# Designing a nanobody against a pyridoxamine 5'-phosphate oxidase family protein

How does a binder grip a surface that mixes positive charges, greasy side chains and exposed backbone? Covering hydrocarbon is generally favorable, but a polar group stripped of water needs a new partner. That is the problem at this site on our target, a pyridoxamine 5'-phosphate oxidase family protein from Actinomycetes.

Target: MLWTKFAEQEPDLAERGRLLLAEEHGYVYLSTVTAEGSPRLHPVAPILGDRGLYVAVKRRSPKLVDLRSDPRIALHSTVLPPDDEEFSVRGVVREVEDAGARQAAVIGARGGAQLCSALALFEVDLLEVGWARWSQGKPTRKRWRAEGVRLTTQDTVL

Starting nanobody: ELQLVESGGGLVQAGGSLTVSCAASGDISRIDIMGWSRQAPGKERELVAEIDRDGDIWYADTVKGRFTISRDNAKNTLYLQMNSLKPEDTAMYYCAAGYDYPDNLLFDHWGQGTQVTVSG

This is the structural model for those sequences.
């Protein structure tokens, strides 16, 4: 499911994701899968614009090889003290090569931004979203899934 | 704060040459990529040329072979040498920069622009 459809279904959860993935620390962690099936972890700054959620990578990056061989990804927000909130995404990516679609991807993300030609661009298709916050010694959690989805909030033991 | 100041624009006849410059100052240590974009009246801004910290260069097809981008790191100055100018090259030319954060380069810092007008 594209981010825009997710945000229509879960506007409050999507707003927490927008802040935590795109604004608060300037970067998040991206997990990719090698051709051999091994995980890799990368700091990235995802693009969240009017059209959806995107990951941009340098064309010479090892990330590009991974993403073109296996589209499975995860994103996790950066968590630095005193942060008490986290947001995660599991999904698959699709490369965006059309020049008009690339230009449209940055609309609404950062004012006046333009995508460099040196970047490969990937649209994120959401499978699962996770959110957690700690307050007064208790975690609150929400989870969303694209298919048969039930958003749940529950208390858990730390 | 990063500042980008363009200079060297002007009026030139078709087939002529012109070089525009961009001086970078302030928080320059974080710059990873620089480039030139242009905007003609009534059109959207388009990328013209890019150069990254490693010296890798890209040109738009419309300028390839006629324009040369270069960077003087000692002077923190970006250049665009424009040869064989055409009336279609008439535009406001903007210097652009992007900071290095791991593999995420957007042009999000811009100068005020310098006008290039090609007559004939």
């Amino acid at each position: 499911m594209l981010w825009t459809k997710f945000a229509e279904q879960e506007p409050d959860l999507a707003e927490r994701g927008r802040l935590l993935l795109a604004e608060e620390h300037g970067y998040v962690y991206l997990s990719t899968v090698t051709a051999e099936g091994s995980p890799r972890l990368h700091p990235v700054a995802p693009i969240l614009g009017d059209r959806g959620l995107y990951v941009a990578v340098k064309r010479r990056s090892p990330k590009l090889v991974d993403l073109r061989s296996d589209p499975r990804i995860a994103l996790h927000s950066t968590v630095l003290p005193p942060d008490d909130e986290e947001f995660s995404v599991r999904g698959v990516v699709r490369e965006v090569e059309d020049a008009g679609a690339r230009q449209a991807a940055v609309i609404g993300a950062r004012g006046g931004a333009q995508l460099c030609s040196a970047l490969a661009l990937f649209e994120v298709d959401l499978l699962e979203v996770g959110w957690a916050r700690w307050s007064q010694g208790k975690p609150t959690r929400k989870r969303w899934r694209a298919e048969g989805v039930r958003l749940t909030t529950q208390d858990t033991v730390l | 704060e990063l500042q980008l100041v363009e200079s060297g624009g002007g009026l030139v006849q078709a087939g002529g040459s012109l070089t525009v410059s961009c001086a970078a100052s302030g928080d320059i240590s974080r710059i990873d990529i620089m480039g030139w974009s242009r905007q003609a009246p009534g059109k959207e801004r388009e990328l013209v040329a890019e150069i990254d910290r490693d010296g890798d260069i890209w040109y738009a097809d419309t300028v390839k072979g006629r324009f040369t981008i270069s960077r003087d790191n000692a002077k923190n100055t970006l250049y665009l040498q424009m040869n064989s100018l055409k009336p279609e090259d008439t535009a406001m030319y903007y210097c652009a920069a992007g900071y290095d954060y791991p593999d995420n380069l957007l042009f999000d810092h811009w100068g005020q622009g310098t006008q290039v007008t090609v007559s004939g």

Nothing here is measured; every structure and outcome is a computed prediction. Numbering runs sequentially along each chain and follows no antibody scheme. Each round makes replacements in the template, meaning the best nanobody so far.

1. Should p.Tyr101Ser with p.Phe107Gln go forward into affinity maturation? Result: No; the pair is predicted to undermine binding severely. In the binder's CDR3 loop, Tyr101 rests against target Tyr27, while Phe107 lies against target Gln114 and Cys116 and makes a backbone hydrogen bond with the former. The variant has no reliable bound structure. Losing two rings probably removes useful packing, though we cannot divide the blame.

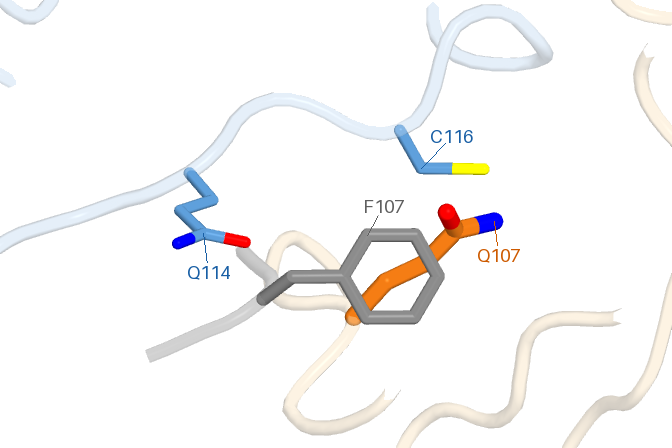
p.Phe107Gln beside target Gln114 and Cys116, with the old side chain gray, the new one orange and target residues blue. Only one of the repeated predictions is pictured each time, with dashes for its possible hydrogen bonds; the discussion ignores those that don't recur across predictions.

2. Would a variant with p.Asn104Leu and p.Asp108Ser be preferred over the template? Result: Yes, it is predicted to bind better and becomes the template. In CDR3, Asn104 hydrogen-bonds to the backbone of target Ala45; leucine instead nestles against target Ala45 and Ile47. Binder Pro102 and Leu105 gain backbone hydrogen bonds with target Ala45 and Cys116, respectively. Two salt bridges disappear: binder Asp108 to target Arg110, and binder Asp32 to target Lys58. Nonpolar packing and backbone pairing may outweigh them, but this round isolates neither replacement.

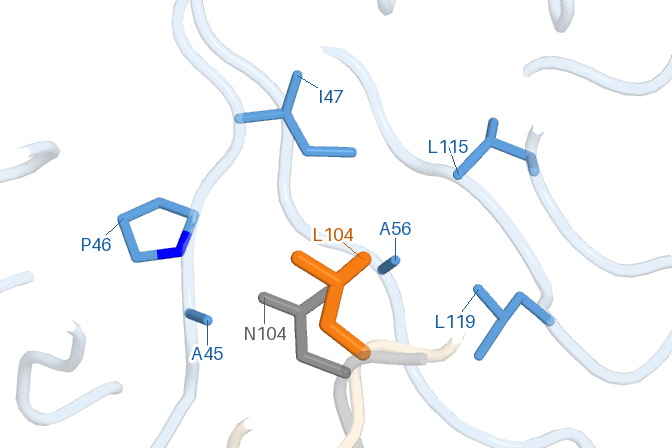
p.Asn104Leu among target Ala45, Pro46, Ile47, Ala56, Leu115 and Leu119.

3. If we swap in p.Pro102Tyr, does the binder hold the target any differently? Result: Yes, it is expected to hold on better, and this is our new template. The CDR3 proline already touches target Tyr27, Pro43 and Val44 and pairs with the backbone of Ala45. Tyrosine keeps all that and adds packing against Ala45, although binder Leu105 leaves target Lys58. The larger ring plausibly covers this mostly nonpolar patch more fully.

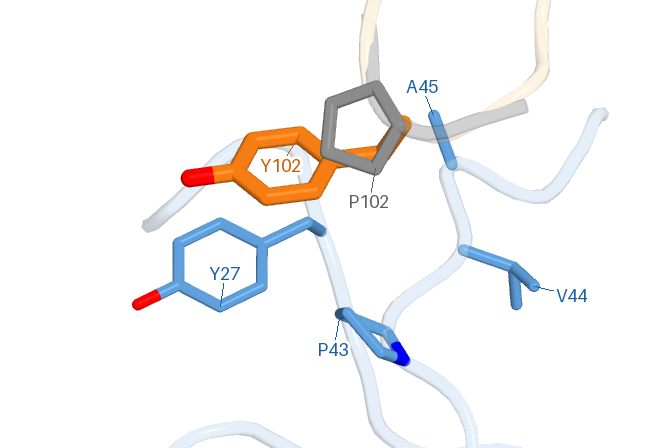
p.Pro102Tyr with target Tyr27, Pro43, Val44 and Ala45.

4. How do p.Tyr101Leu and p.Phe107Leu change affinity? Result: They are predicted to lower it, so the template stays. In CDR3, position 101 keeps target Ala45 but loses Gly26, while position 107 retains its contacts with target Gln114 and Cys116. Elsewhere, binder Asp54 loses its salt bridge to target Arg60, and binder Tyr102 its packing against target Ala45. Perhaps the rings help seat the wider interface.

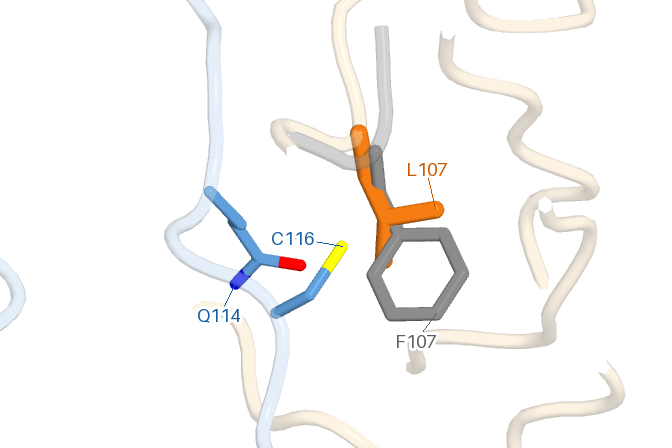
p.Phe107Leu beside target Gln114 and Cys116.

5. Should p.Leu105Pro be carried forward? Result: No; it greatly weakens modelled binding. CDR3's Leu105 touches target Cys116 and Leu119 and pairs with the Cys116 backbone. Proline touches target Lys58 and Leu119 but loses that hydrogen bond, and the one between binder Tyr102 and target Ala45 goes too. New salt bridges to Lys58 do not compensate. Proline's rigid ring and missing amide hydrogen probably disrupt backbone pairing.

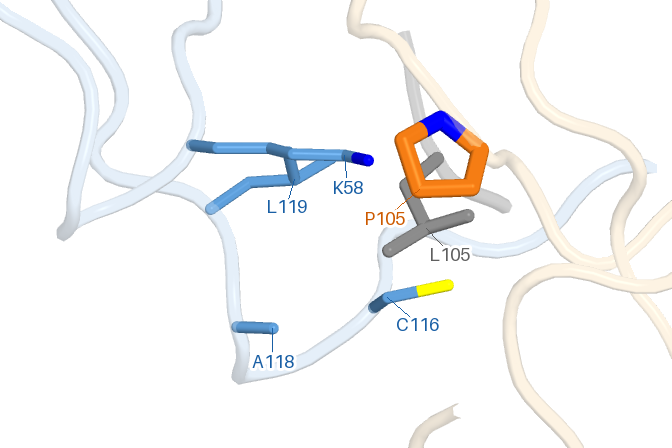
p.Leu105Pro with target Lys58, Cys116, Ala118 and Leu119.

6. Would we choose p.Glu50Val with p.Asp100Gln over the template? Result: No, the template is predicted to bind far better. Its Glu50, in CDR2, hydrogen-bonds to the side chain and backbone of target Ser117, and its Asp100, in CDR3, forms a salt bridge with target Lys58. The variant cannot be placed with confidence. Valine's side chain cannot hydrogen-bond and glutamine has no charge, so either loss could matter.

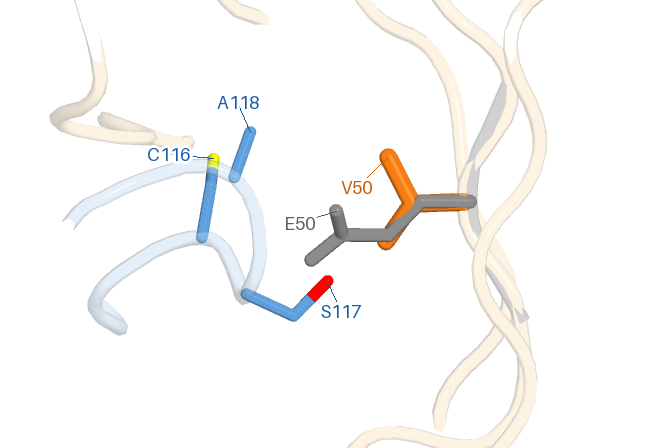
p.Glu50Val laid onto the earlier design's pose, near target Cys116, Ser117 and Ala118.

7. With p.Leu106Asn, does the binder's grip change? Result: Yes, its predicted hold weakens sharply, and we keep the template. Leu106 of CDR3 lies against target Arg110, Ala113 and Leu115; with asparagine, no dependable arrangement emerges. A polar amide probably pays to shed water here and gets little back.

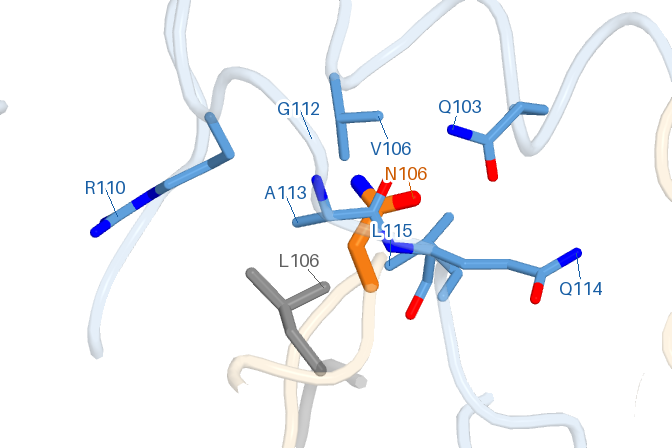
p.Leu106Asn overlaid on the earlier design's pose, with target residues including Arg110, Ala113 and Leu115.

8. What does p.Asp100Tyr do to affinity? Result: Predicted affinity falls steeply, so aspartate stays. Tyrosine at this CDR3 position still touches target Lys58 but cannot form the salt bridge. Binder Tyr102 also loses its contacts with target Ala45, and binder Asp54 its bridge to target Arg60. We can infer that this lysine is better met by charge than by bulk.

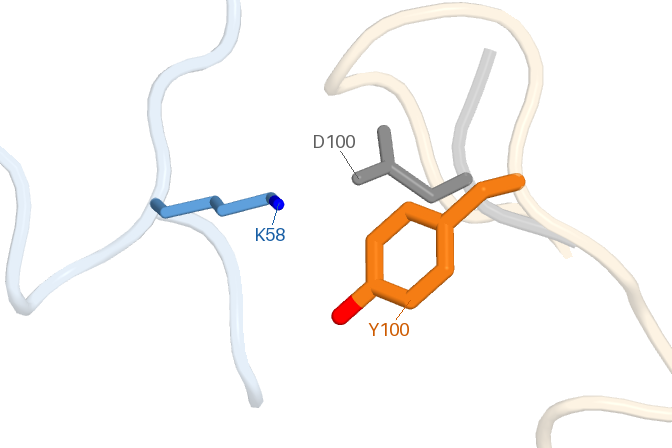
p.Asp100Tyr beside target Lys58.

9. Should p.Asp103Met and p.Leu105Phe enter affinity maturation? Result: No; together they are expected to damage binding badly. In CDR3, Asp103 forms a salt bridge with target Lys63, and Leu105 fits against target Cys116 and Leu119. The variant's position on the target is uncertain. Lost charge, crowding by the ring, or both could be responsible.

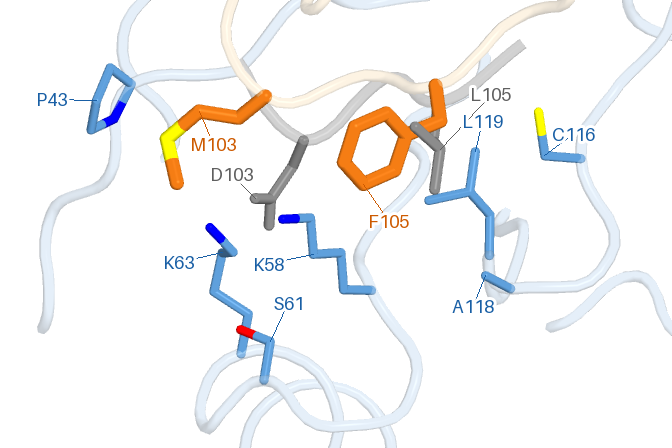
p.Leu105Phe and p.Asp103Met with target residues including Lys58, Lys63, Cys116 and Leu119.

10. Would p.Phe107Tyr be preferred for engaging the target? Result: No, the template has the better computed binding. This CDR3 residue keeps its backbone bond to target Gln114 and its contact with Cys116, even adding packing against Gln114. However, binder Asp54 loses its bridge to target Arg60, and binder Tyr102 and Leu106 lose packing against target Ala45 and Arg110, respectively. Accommodating the hydroxyl may shift the binder, so a local gain can mislead.

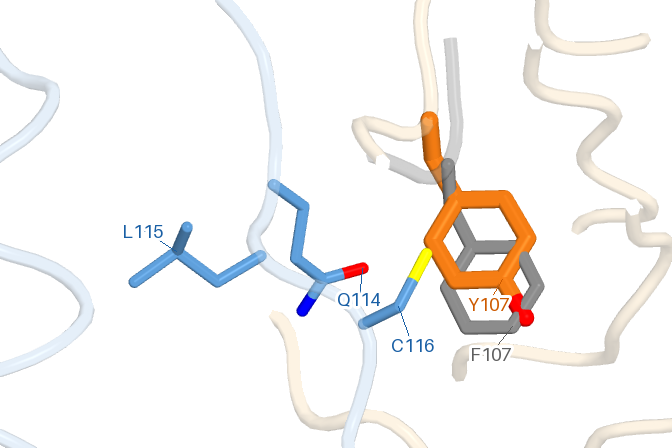
p.Phe107Tyr with target Gln114, Leu115 and Cys116.

11. If we introduce p.Ile33Phe and p.Tyr101His, does the binder hold on differently? Result: Yes, its modelled hold is far weaker, and the template stands. Position 33, in CDR1, still touches target Cys116. In CDR3, histidine keeps tyrosine's contacts with target Gly26 and Ala45 and adds a hydrogen bond to the Gly26 backbone. Binder Trp110 loses its hydrogen bond to target Gly112, but new packing appears elsewhere. These contacts do not readily explain so large a drop.

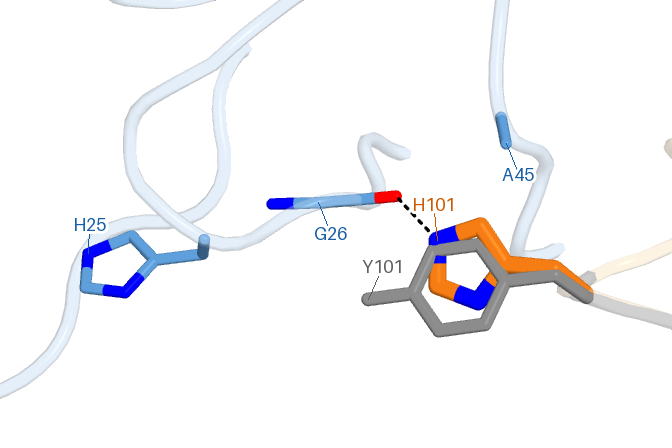
p.Tyr101His with target His25, Gly26 and Ala45.

12. How do p.Tyr99Phe and p.Ser108Asp affect affinity? Result: They are predicted to raise it, and both CDR3 replacements enter the template. Position 99 has no persistent target contact before or after. Ser108 has none either, and the restored aspartate only grazes target Ala113, without regaining its original salt bridge. The contacts leave the gain unexplained; loop shape or longer-range attraction might contribute.

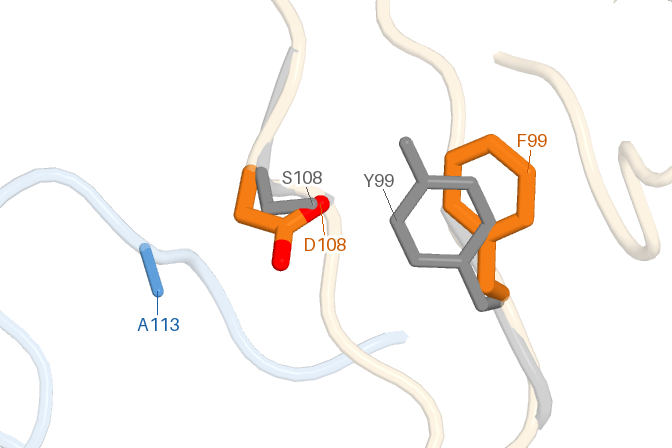
p.Ser108Asp and p.Tyr99Phe with target Ala113.

13. Should we take p.Glu50Thr with p.Leu105Pro forward? Result: No; predicted binding suffers greatly. Binder Glu50 hydrogen-bonds to target Ser117 and the Ala118 backbone, while binder Leu105 pairs with the backbone of target Cys116. No trustworthy complex emerges for the variant. Proline alone is harmful in round 5, and threonine may be too short to reach glutamate's partners.

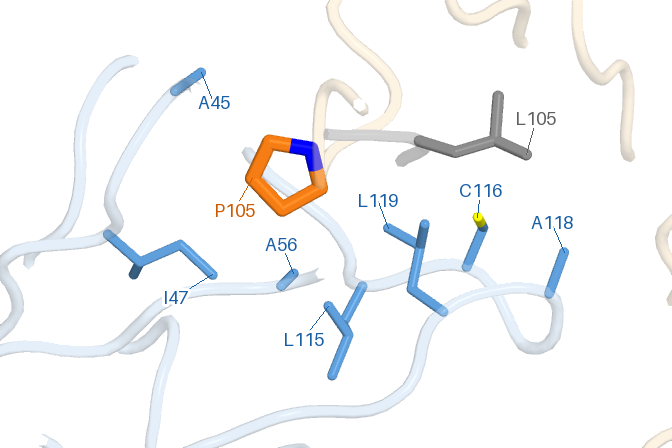
p.Leu105Pro with target residues including Leu115, Cys116, Ala118 and Leu119.

14. Would p.Glu50Tyr with p.Asp103Tyr be favored over the template? Result: No, the template is expected to bind far better. The binder gives up the carboxylates that engage target Ser117, Ala118 and Lys63, and its placement becomes unreliable. Bulky neutral rings probably substitute poorly at one or both sites.

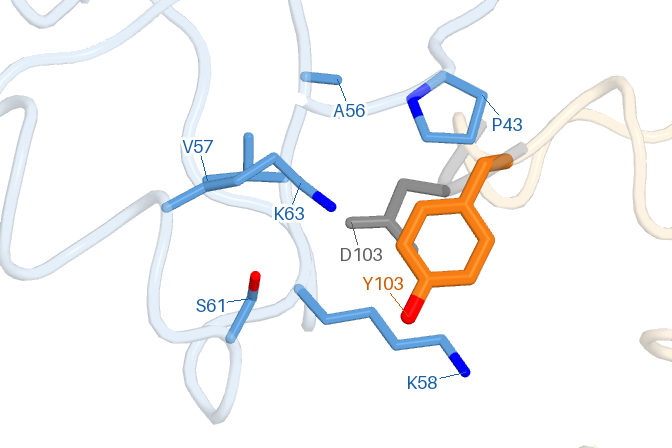
p.Asp103Tyr with target residues including Lys58, Ser61 and Lys63.

15. If we swap in p.Glu50Gln and p.Asp103Val, does the hold change? Result: Yes, it is predicted to be far weaker, so the template remains. No convincing bound structure is found. Glutamine could in principle still hydrogen-bond to target Ser117, but valine cannot form a salt bridge with target Lys63. Lost charge is a plausible cause, though the two effects cannot be separated.

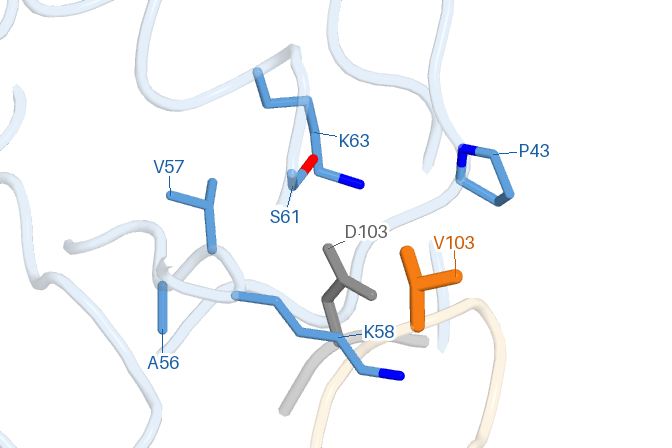
p.Asp103Val with target residues including Lys58, Ser61 and Lys63.

The best design overall comes from round 12 and differs from the start by p.Tyr99Phe, p.Pro102Tyr and p.Asn104Leu. It is predicted to bind far better than the starting nanobody, with a confidently modelled interface.

Final nanobody: ELQLVESGGGLVQAGGSLTVSCAASGDISRIDIMGWSRQAPGKERELVAEIDRDGDIWYADTVKGRFTISRDNAKNTLYLQMNSLKPEDTAMYYCAAGFDYYDLLLFDHWGQGTQVTVSG

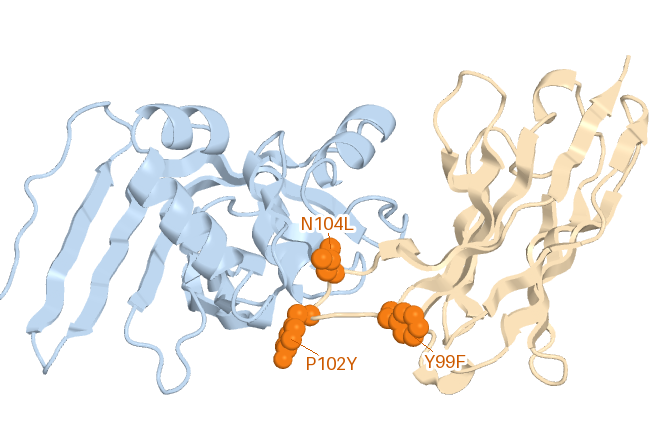
The whole final complex, with the target pale blue, the binder pale orange and side chains that differ from the start as orange spheres.

So what does this target want? The predictions favor a CDR3 whose backbone at positions 102, 105 and 107 pairs with target Ala45, Cys116 and Gln114, respectively. Around those bonds they favor largely nonpolar binder side chains: tyrosine at 102, leucines at 104 through 106 and phenylalanine at 107. They also favor binder acids facing polar partners, with Asp100 at target Lys58, Asp103 at target Lys63 and Glu50 at target Ser117. The case for binder Glu50, Asp103 and Leu104, as for keeping Ile33 and Tyr101, rests on paired replacements and is less certain.

The predictions argue against proline at binder position 105, a polar amide at 106, an added hydroxyl at 107, and trading those acids for neutral side chains.